The target is the MmyB-like transcription regulator ligand binding domain-containing protein from Actinoplanes.

Target sequence: MPFTSFPIPATLDRPEQEGVSTMERDRVGPLLVRLVERLSDHPAIVFSRSGEVLLRTRSAAVLLAEHRLTEVGVTPGSGLRRYQHTLLGELELHRHVLVDPDEHQVLLFFTTVPGSASDEKLRRLM

Starting minibinder sequence: MRPEVRRRLDRILREIERDPIGYMIYIPRYVRDYLRRYATEEELEEAIREGRRVVQRYFFGDSQ

Co-folded model of the target and the binder:
Amino acid sequence: MPFTSFPIPATLDRPEQEGVSTMERDRVGPLLVRLVERLSDHPAIVFSRSGEVLLRTRSAAVLLAEHRLTEVGVTPGSGLRRYQHTLLGELELHRHVLVDPDEHQVLLFFTTVPGSASDEKLRRLM
Amino acid sequence: MRPEVRRRLDRILREIERDPIGYMIYIPRYVRDYLRRYATEEELEEAIREGRRVVQRYFFGDSQ
């Protein structure tokens, strides 16, 4: 995604508390539930077929709240995407997408290079 | 849906098509913020569903 996109208004919702629900966990298929359990220390979100958030980790709720994360480029040769975050500043993240085609669910999660500045910043969201 | 709302929504849908993964997190807020001055609540709900369908097609095709 280039630096140009639709403007994002300053008026934002506060979804972080409402986006964590144990009742929605029951709707997540067994494969993605097990994966999210192993990603509990990372920003991770599961979407239903209809695009509803079924499950997200605490760090995902904070990282992705209110359009706070904007992709601004890629780091050549590394697979890292560069983001600007309203609270954390610059972040370099791996973006991972996994699809469960039987349940029609999508897992989106982010990782960092261990020991990087971005890694330290994400740990502060825990 | 009124033509002005449709034109604005179609622009939003094209942006979502360019990066469905990047937009999927923000579709309800993105659509609502762009269209709230022009659209009824019913039109906003339908617009959000249309945005989500773009993402659904990207991941699962047109099988609905």

None of these binders has been made or tested, and all structures and binding effects are computed.

The first trial introduces G22Y/M24L, after which the binder is predicted to show a large loss in affinity relative to the starting design, which serves as the initial reference. Both positions lie in the binder's second helix, where G22 grazes target R95 and M24 rests against target F47 and V106. The variant cannot be placed reliably on the target. Tyrosine may crowd a space that suits glycine, or branched leucine may fit less well than flexible methionine.

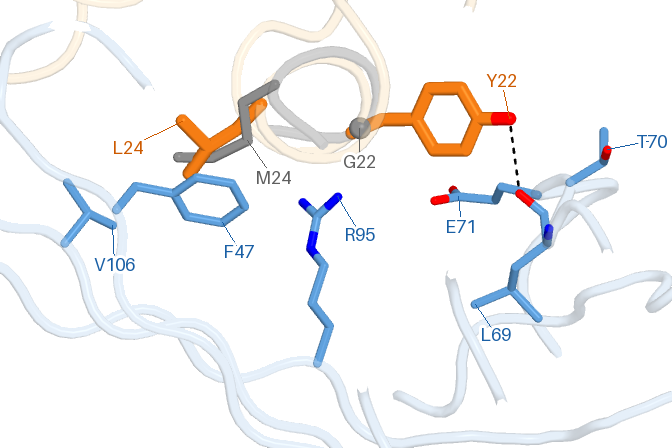
G22Y/M24L near target F47, R95 and V106, with old side chains in gray, new ones in orange and target residues in blue. Here and below, any dashes link polar atoms that lie close in one sampled model; the description keeps to bonds found in a majority of the models.

In the second trial, Y26L/R29M is expected to lower affinity for the target. The binder's loop residue Y26 lies against target L64 and hydrogen bonds to its backbone, whereas leucine, which has no hydroxyl, makes no lasting contact. In the third helix, M29 keeps the arginine's contact with target H67 but not with E66. The binder also moves, suggesting that the tyrosine helps to position it.

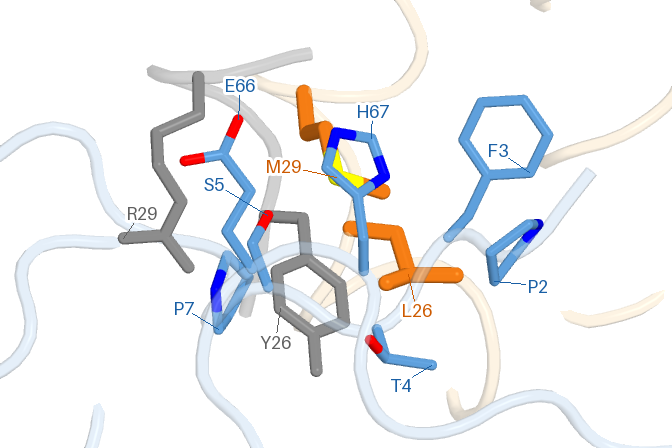
Y26L/R29M with target P7, E66 and H67.

The third trial, R29A/Q56E, is predicted to enhance affinity compared with the reference. Alanine gives up the contacts of binder R29 with target E66 and H67. In the fourth helix, E56 still lies along target R49, but exchanges the glutamine's backbone hydrogen bond for a salt bridge with that arginine. Charge pairing is a plausible source of the gain, although removing R29 may also contribute. Both replacements are carried forward in the new reference.

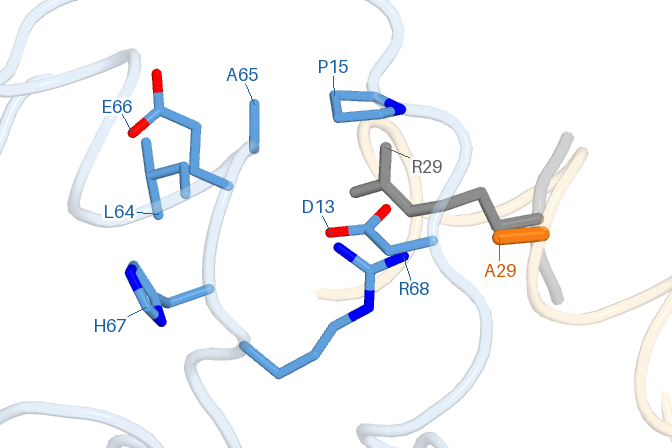
R29A with target E66, H67 and R68.

With Y30D/Y34P, the fourth trial, the modelled binder holds the target far less well. Neither tyrosine has a persistent target contact, yet the variant has no dependable bound arrangement. The cause may lie within the binder, since proline interrupts helical hydrogen bonding and aspartate is a poor helix former, and both fall in the third helix.

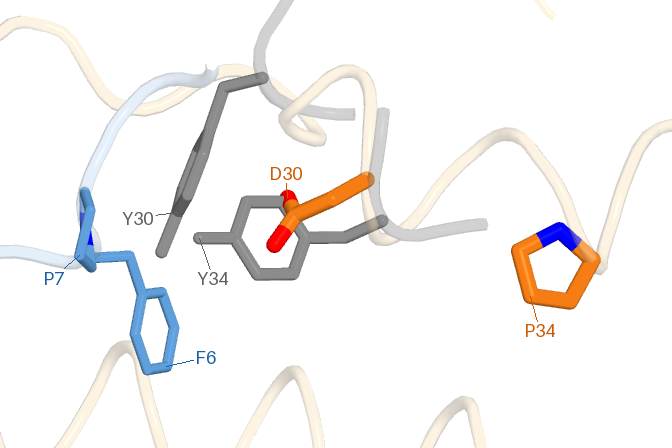
Y30D/Y34P overlaid on the reference pose, with target F6 and P7.

The binder with E56Q/F59V, the fifth trial, is predicted to bind much less tightly than the reference. Q56 returns from the salt bridge to a backbone hydrogen bond with target R49. In the same helix, binder F59 spans V97, V99 and V106 on the target's strands, but the smaller valine misses V97, and binder M24 loses V106. The reversion probably costs something, and thinner hydrophobic packing may add to the loss.

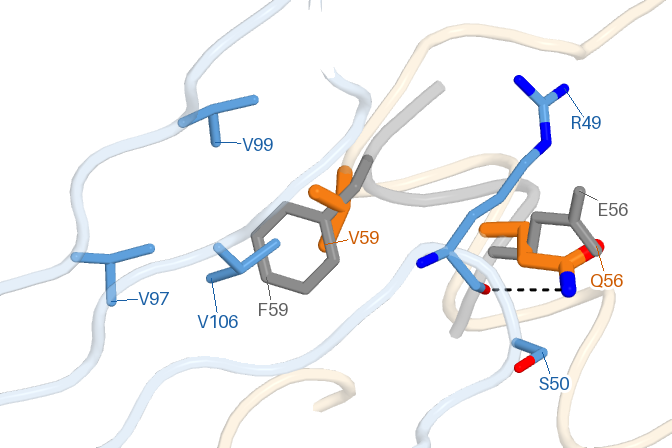
E56Q/F59V with target R49, V97, V99 and V106.

For the D19E/Y26N variant of the sixth trial, the computed strength of binding falls. Like the aspartate, binder E19 pairs with target R95 while sitting near the like-charged E71. The clearer change is at position 26, where the reference tyrosine hydrogen bonds to the backbone of target L64 and L69. Asparagine only brushes target L64, E66 and H67, and the binder shifts. Although polar, it seems too short to substitute.

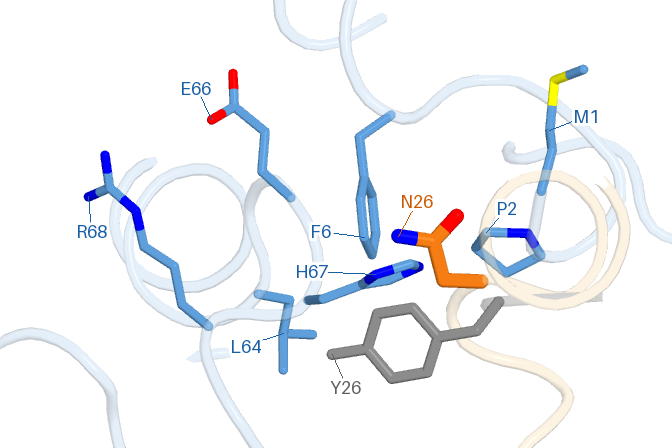
Y26N with target L64, E66, H67 and R68.

After M24I/Y30R in the seventh trial, the binder shows a predicted loss in affinity. I24 retains target F47 but not V106, perhaps because isoleucine branches near the backbone and lacks methionine's reach. R30 makes only a glancing contact with target H67. Elsewhere, binder R52 settles against target S50, while binder Y26 stops packing against L64.

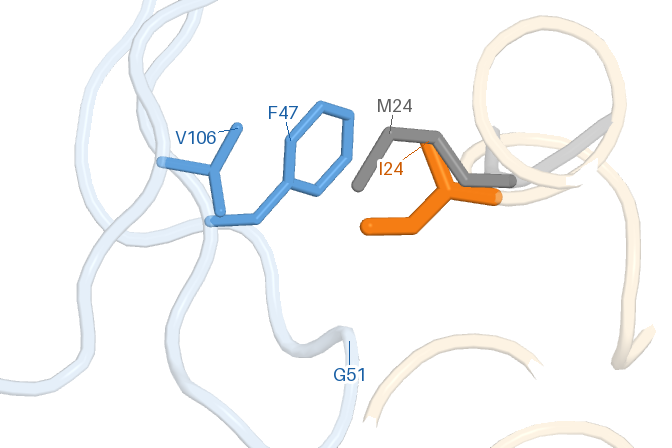
M24I with target F47 and V106.

In the eighth trial, R52E/E56D is expected to lower affinity sharply. Binder R52, in the fourth helix, lightly touches target S50 and G51, and glutamate skims only S50 while bringing negative charge toward a loop that contains the target's own E52. The shorter D56 keeps the salt bridge to target R49 but no longer lies along it. The binder moves, with Y26 losing its L64 packing and L69 hydrogen bond, and Y26 and A29 meeting target F6 and P7, respectively. The salt bridge alone appears unable to hold the arrangement.

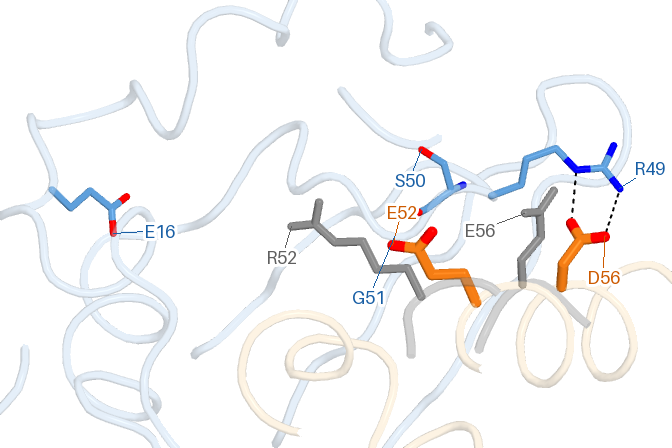
R52E/E56D with target R49, S50 and G51.

The ninth trial, R11F/F60L, is predicted to reduce affinity greatly, and no credible complex emerges. Binder R11, in the first helix, has no regular contact with the target, whereas F60, in the fourth, nestles among target R49, V99, H104, Q105 and V106. Leucine may fill that site poorly without a flat ring, though an effect of F11 on the binder's fold cannot be excluded.

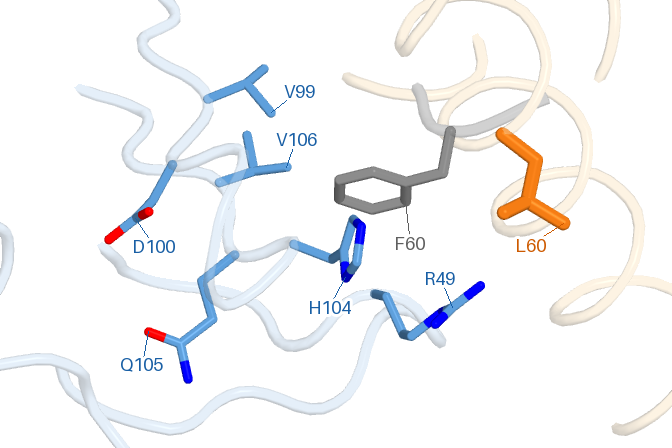
F60L with target V99, H104, Q105 and V106.

With E56Y/S63D, the tenth trial, the binder is predicted to grip the target better. Y56 gives up the salt bridge but still lies against target R49, and now both packs against and hydrogen bonds to target H104. Near the binder's C-terminus, D63 loses the serine's hydrogen bond to R49 and finds no stable partner. As the pose adjusts, binder R52 gains packing on target S50 and a hydrogen bond to the G51 backbone, while binder I25, Y26 and F60 lose packing on target F47, L64 and R49, respectively. The tyrosine's ring and hydroxyl offer the likeliest explanation, though their effect is not isolated. This variant, retaining A29, becomes the reference.

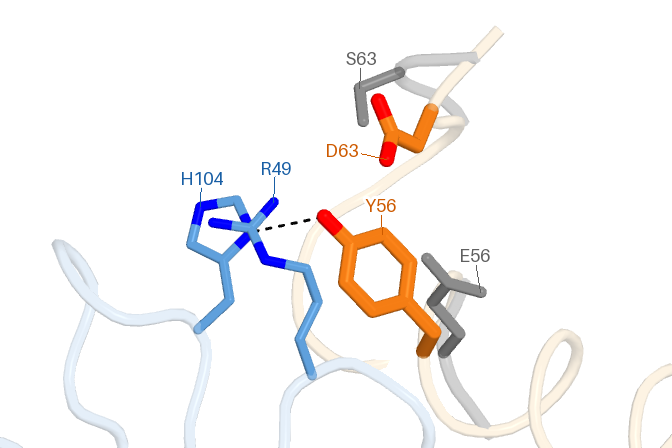
E56Y/S63D with target R49 and H104.

The binder with Y26F/F59L, the eleventh trial, should bind far more weakly than the reference, according to the prediction. Binder Y26 now rests on target R68 and still hydrogen bonds to the L64 and L69 backbone. Phenylalanine, lacking the hydroxyl, lies against target F6 and P7 instead, while L59 keeps V106 but loses V97 and V99. Binder I25 regains target F47 in the shifted pose, but this seems a poor exchange for the hydrogen bonds and the broad aromatic contact.

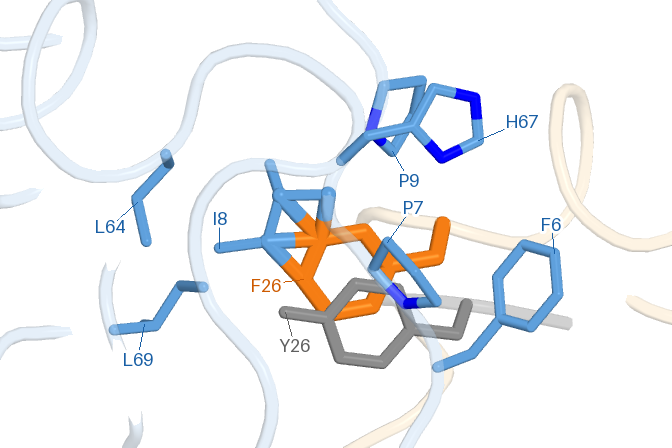
Y26F with target F6, P7, L64 and L69.

For the Y26Q/F59A variant in the twelfth trial, the predicted strength of binding drops steeply, and its position on the target is uncertain. Glutamine can donate hydrogen bonds but lacks the rigid ring that holds the tyrosine's hydroxyl at the target backbone. Alanine removes nearly all the side chain that covers target V97, V99 and V106. Either change could be responsible.

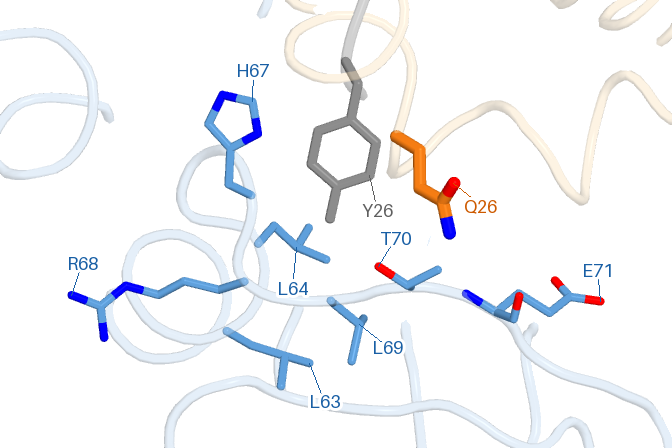
Y26Q with target L64, R68 and L69.

After I21V/Y26L in the thirteenth trial, the binder is expected to show a large loss in affinity. V21, in the second helix, preserves the isoleucine's contacts with target R95 and V97, but L26 loses the backbone hydrogen bonds and merely grazes target H67. The binder shifts, bringing I25 onto target F47 and A29 onto E66 and H67, while R52 leaves S50. As in the second trial, the missing tyrosine is the stronger suspect.

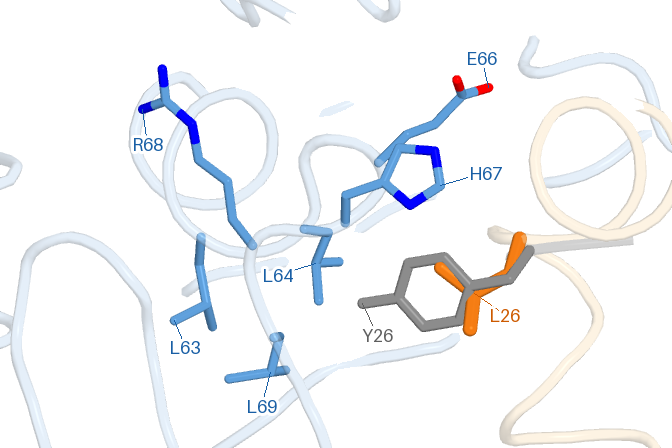
Y26L with target L64, H67, R68 and L69.

In the fourteenth trial, Y56Q/F59L is expected to lower affinity substantially. Q56 lies against target R49 and hydrogen bonds to its backbone but does not engage H104, and L59 again keeps only V106 of the target's valine patch. In the altered pose, binder M24 trades target V106 for L108, and Y26 meets H67. Losing both rings probably leaves the fourth helix poorly seated.

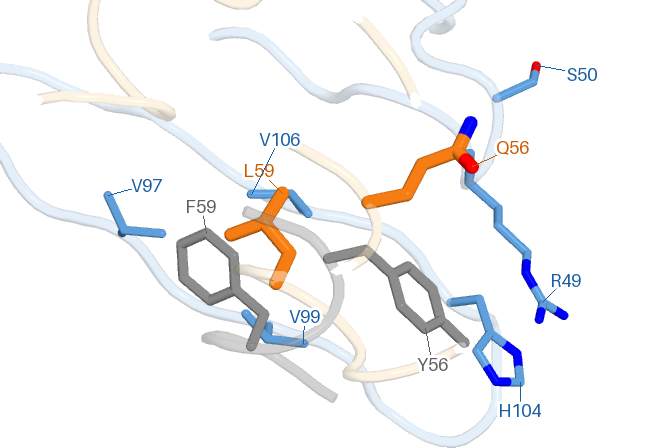
Y56Q/F59L with target R49, V97, V99, H104 and V106.

The fifteenth trial, D19W/Y56Q, is predicted to reduce affinity markedly and gives no trustworthy pose. In the reference, binder D19 sits in a loop near the like-charged target E71. Tryptophan removes that possible repulsion but adds considerable bulk, while glutamine removes the ring and hydroxyl that engage target H104. Any electrostatic relief appears to be outweighed.

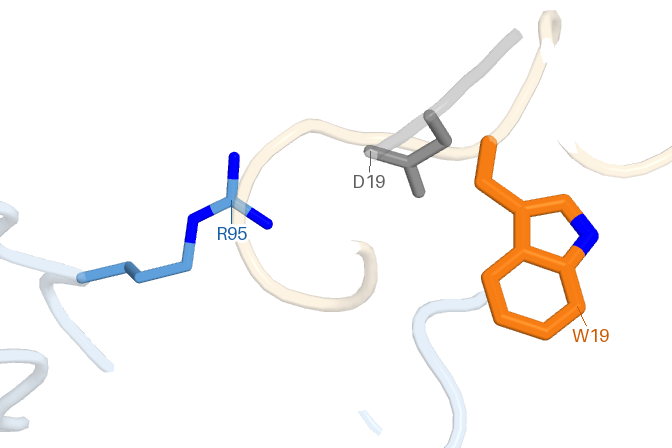
D19W overlaid on the reference pose, with target R95.

With M24V/F60N, the sixteenth trial, the binder's predicted grip is much weaker, and its placement is unresolved. Valine shortens the side chain that bridges target F47 and V106, and asparagine puts a small polar group where F60 meets target V99, H104 and V106. Both replacements plausibly remove hydrophobic cover from the area around V106.

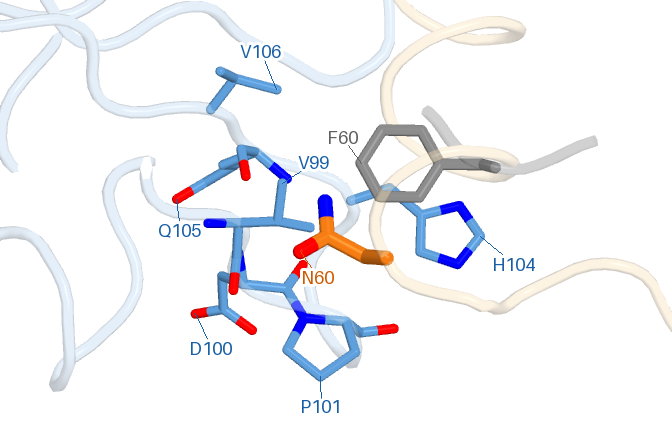
F60N overlaid on the reference pose, with target V99, H104 and V106.

The binder with I25N/F59L, the seventeenth trial, is predicted to bind far less tightly than the reference, and it adopts no convincing pose. The binder's loop residue I25 sits against target L64 and L108, which offer an amide no side-chain hydrogen bonding partner. Because F59L also accompanies large losses in earlier trials, the asparagine's own share is unclear.

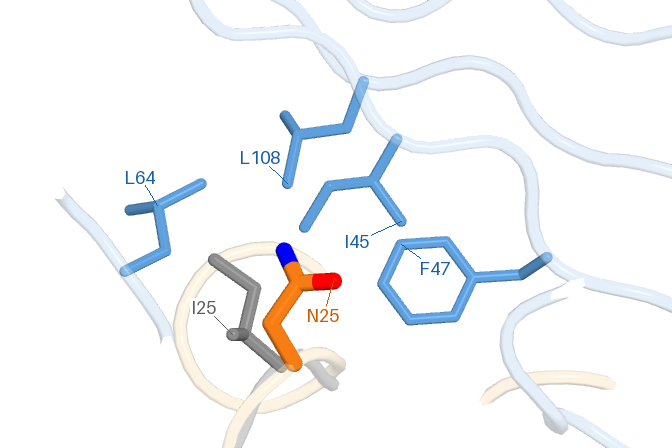
I25N overlaid on the reference pose, with target F47, L64 and L108.

For the M24F/F60W variant of the eighteenth trial, the computed strength of binding declines greatly. F24 keeps target F47 and V106, whereas W60 keeps V99 and H104 but loses V106. The binder shifts, so that R52 loses its packing and hydrogen bond at target G51 and Y56 stops packing against H104, although I25 regains F47. The larger rings may prevent the binder from sitting closely.

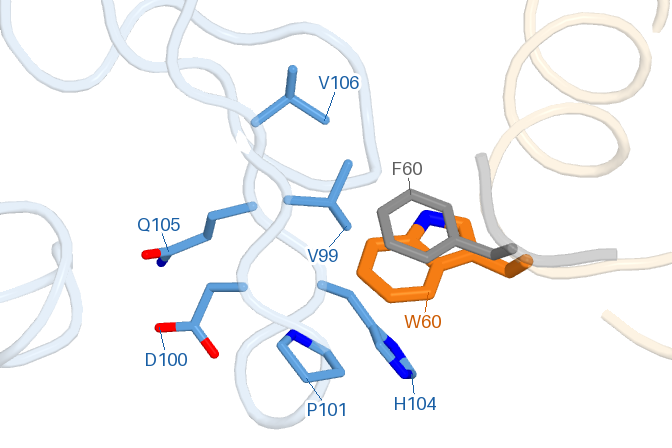
F60W with target V99, H104 and V106.

After D19E/M24V in the nineteenth trial, the binder is predicted to show a large loss in affinity, with no well-defined complex. Glutamate retains the negative charge near target E71 and left this position's contacts unchanged in the sixth trial. Suspicion therefore falls more on valine, which, like isoleucine, branches near the backbone and may fail to span target F47 and V106.

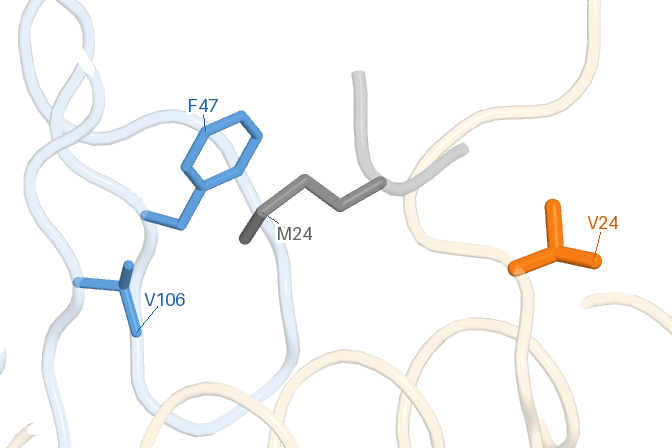
M24V overlaid on the reference pose, with target F47 and V106.

The best design overall is that of the tenth trial, which differs from the start by R29A/Q56Y/S63D. Its interface is modelled with confidence, and its predicted binding is far stronger than that of the starting design.

Final sequence: MRPEVRRRLDRILREIERDPIGYMIYIPAYVRDYLRRYATEEELEEAIREGRRVVYRYFFGDDQ

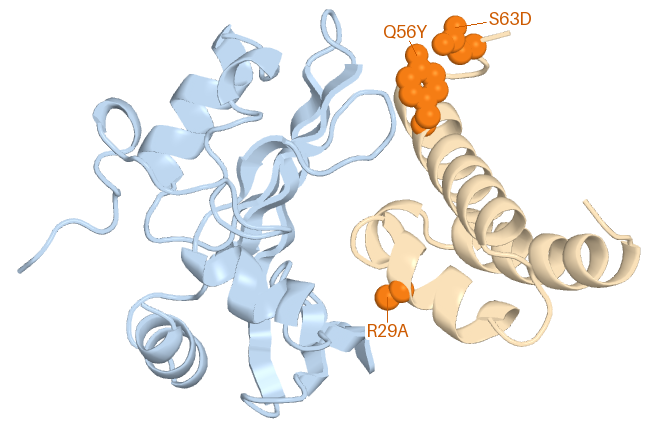
The whole final complex, with the target in pale blue, the binder in pale orange and the side chains that differ from the start as orange spheres.

Although paired replacements make each assignment an inference, the predictions favor a binder that covers the target's strands with closely fitted hydrophobic side chains. Phenylalanines at binder positions 59 and 60 cover target V97, V99, H104 and V106, and a flexible methionine at 24 bridges F47 and V106. Binder I21 adds aliphatic contact with target R95 and V97, as does I25 with L64 and L108.

Around this core, the predictions favor long side chains that both pack and hydrogen bond: tyrosine at binder position 26 for the target's L64 and L69 backbone, tyrosine at 56 for R49 and H104, and arginine at 52 for the loop around G51. The original contacts of binder R29 and S63 appear dispensable. The changes to avoid, on these predictions, are replacing Y26, shrinking F59 or F60, putting branched residues at 24 or polar ones in the hydrophobic core, and making 52 acidic. Added bulk at 19, 22, 24 or 60 is also disfavored, as are helix-breaking residues, even where they have no target contact to lose.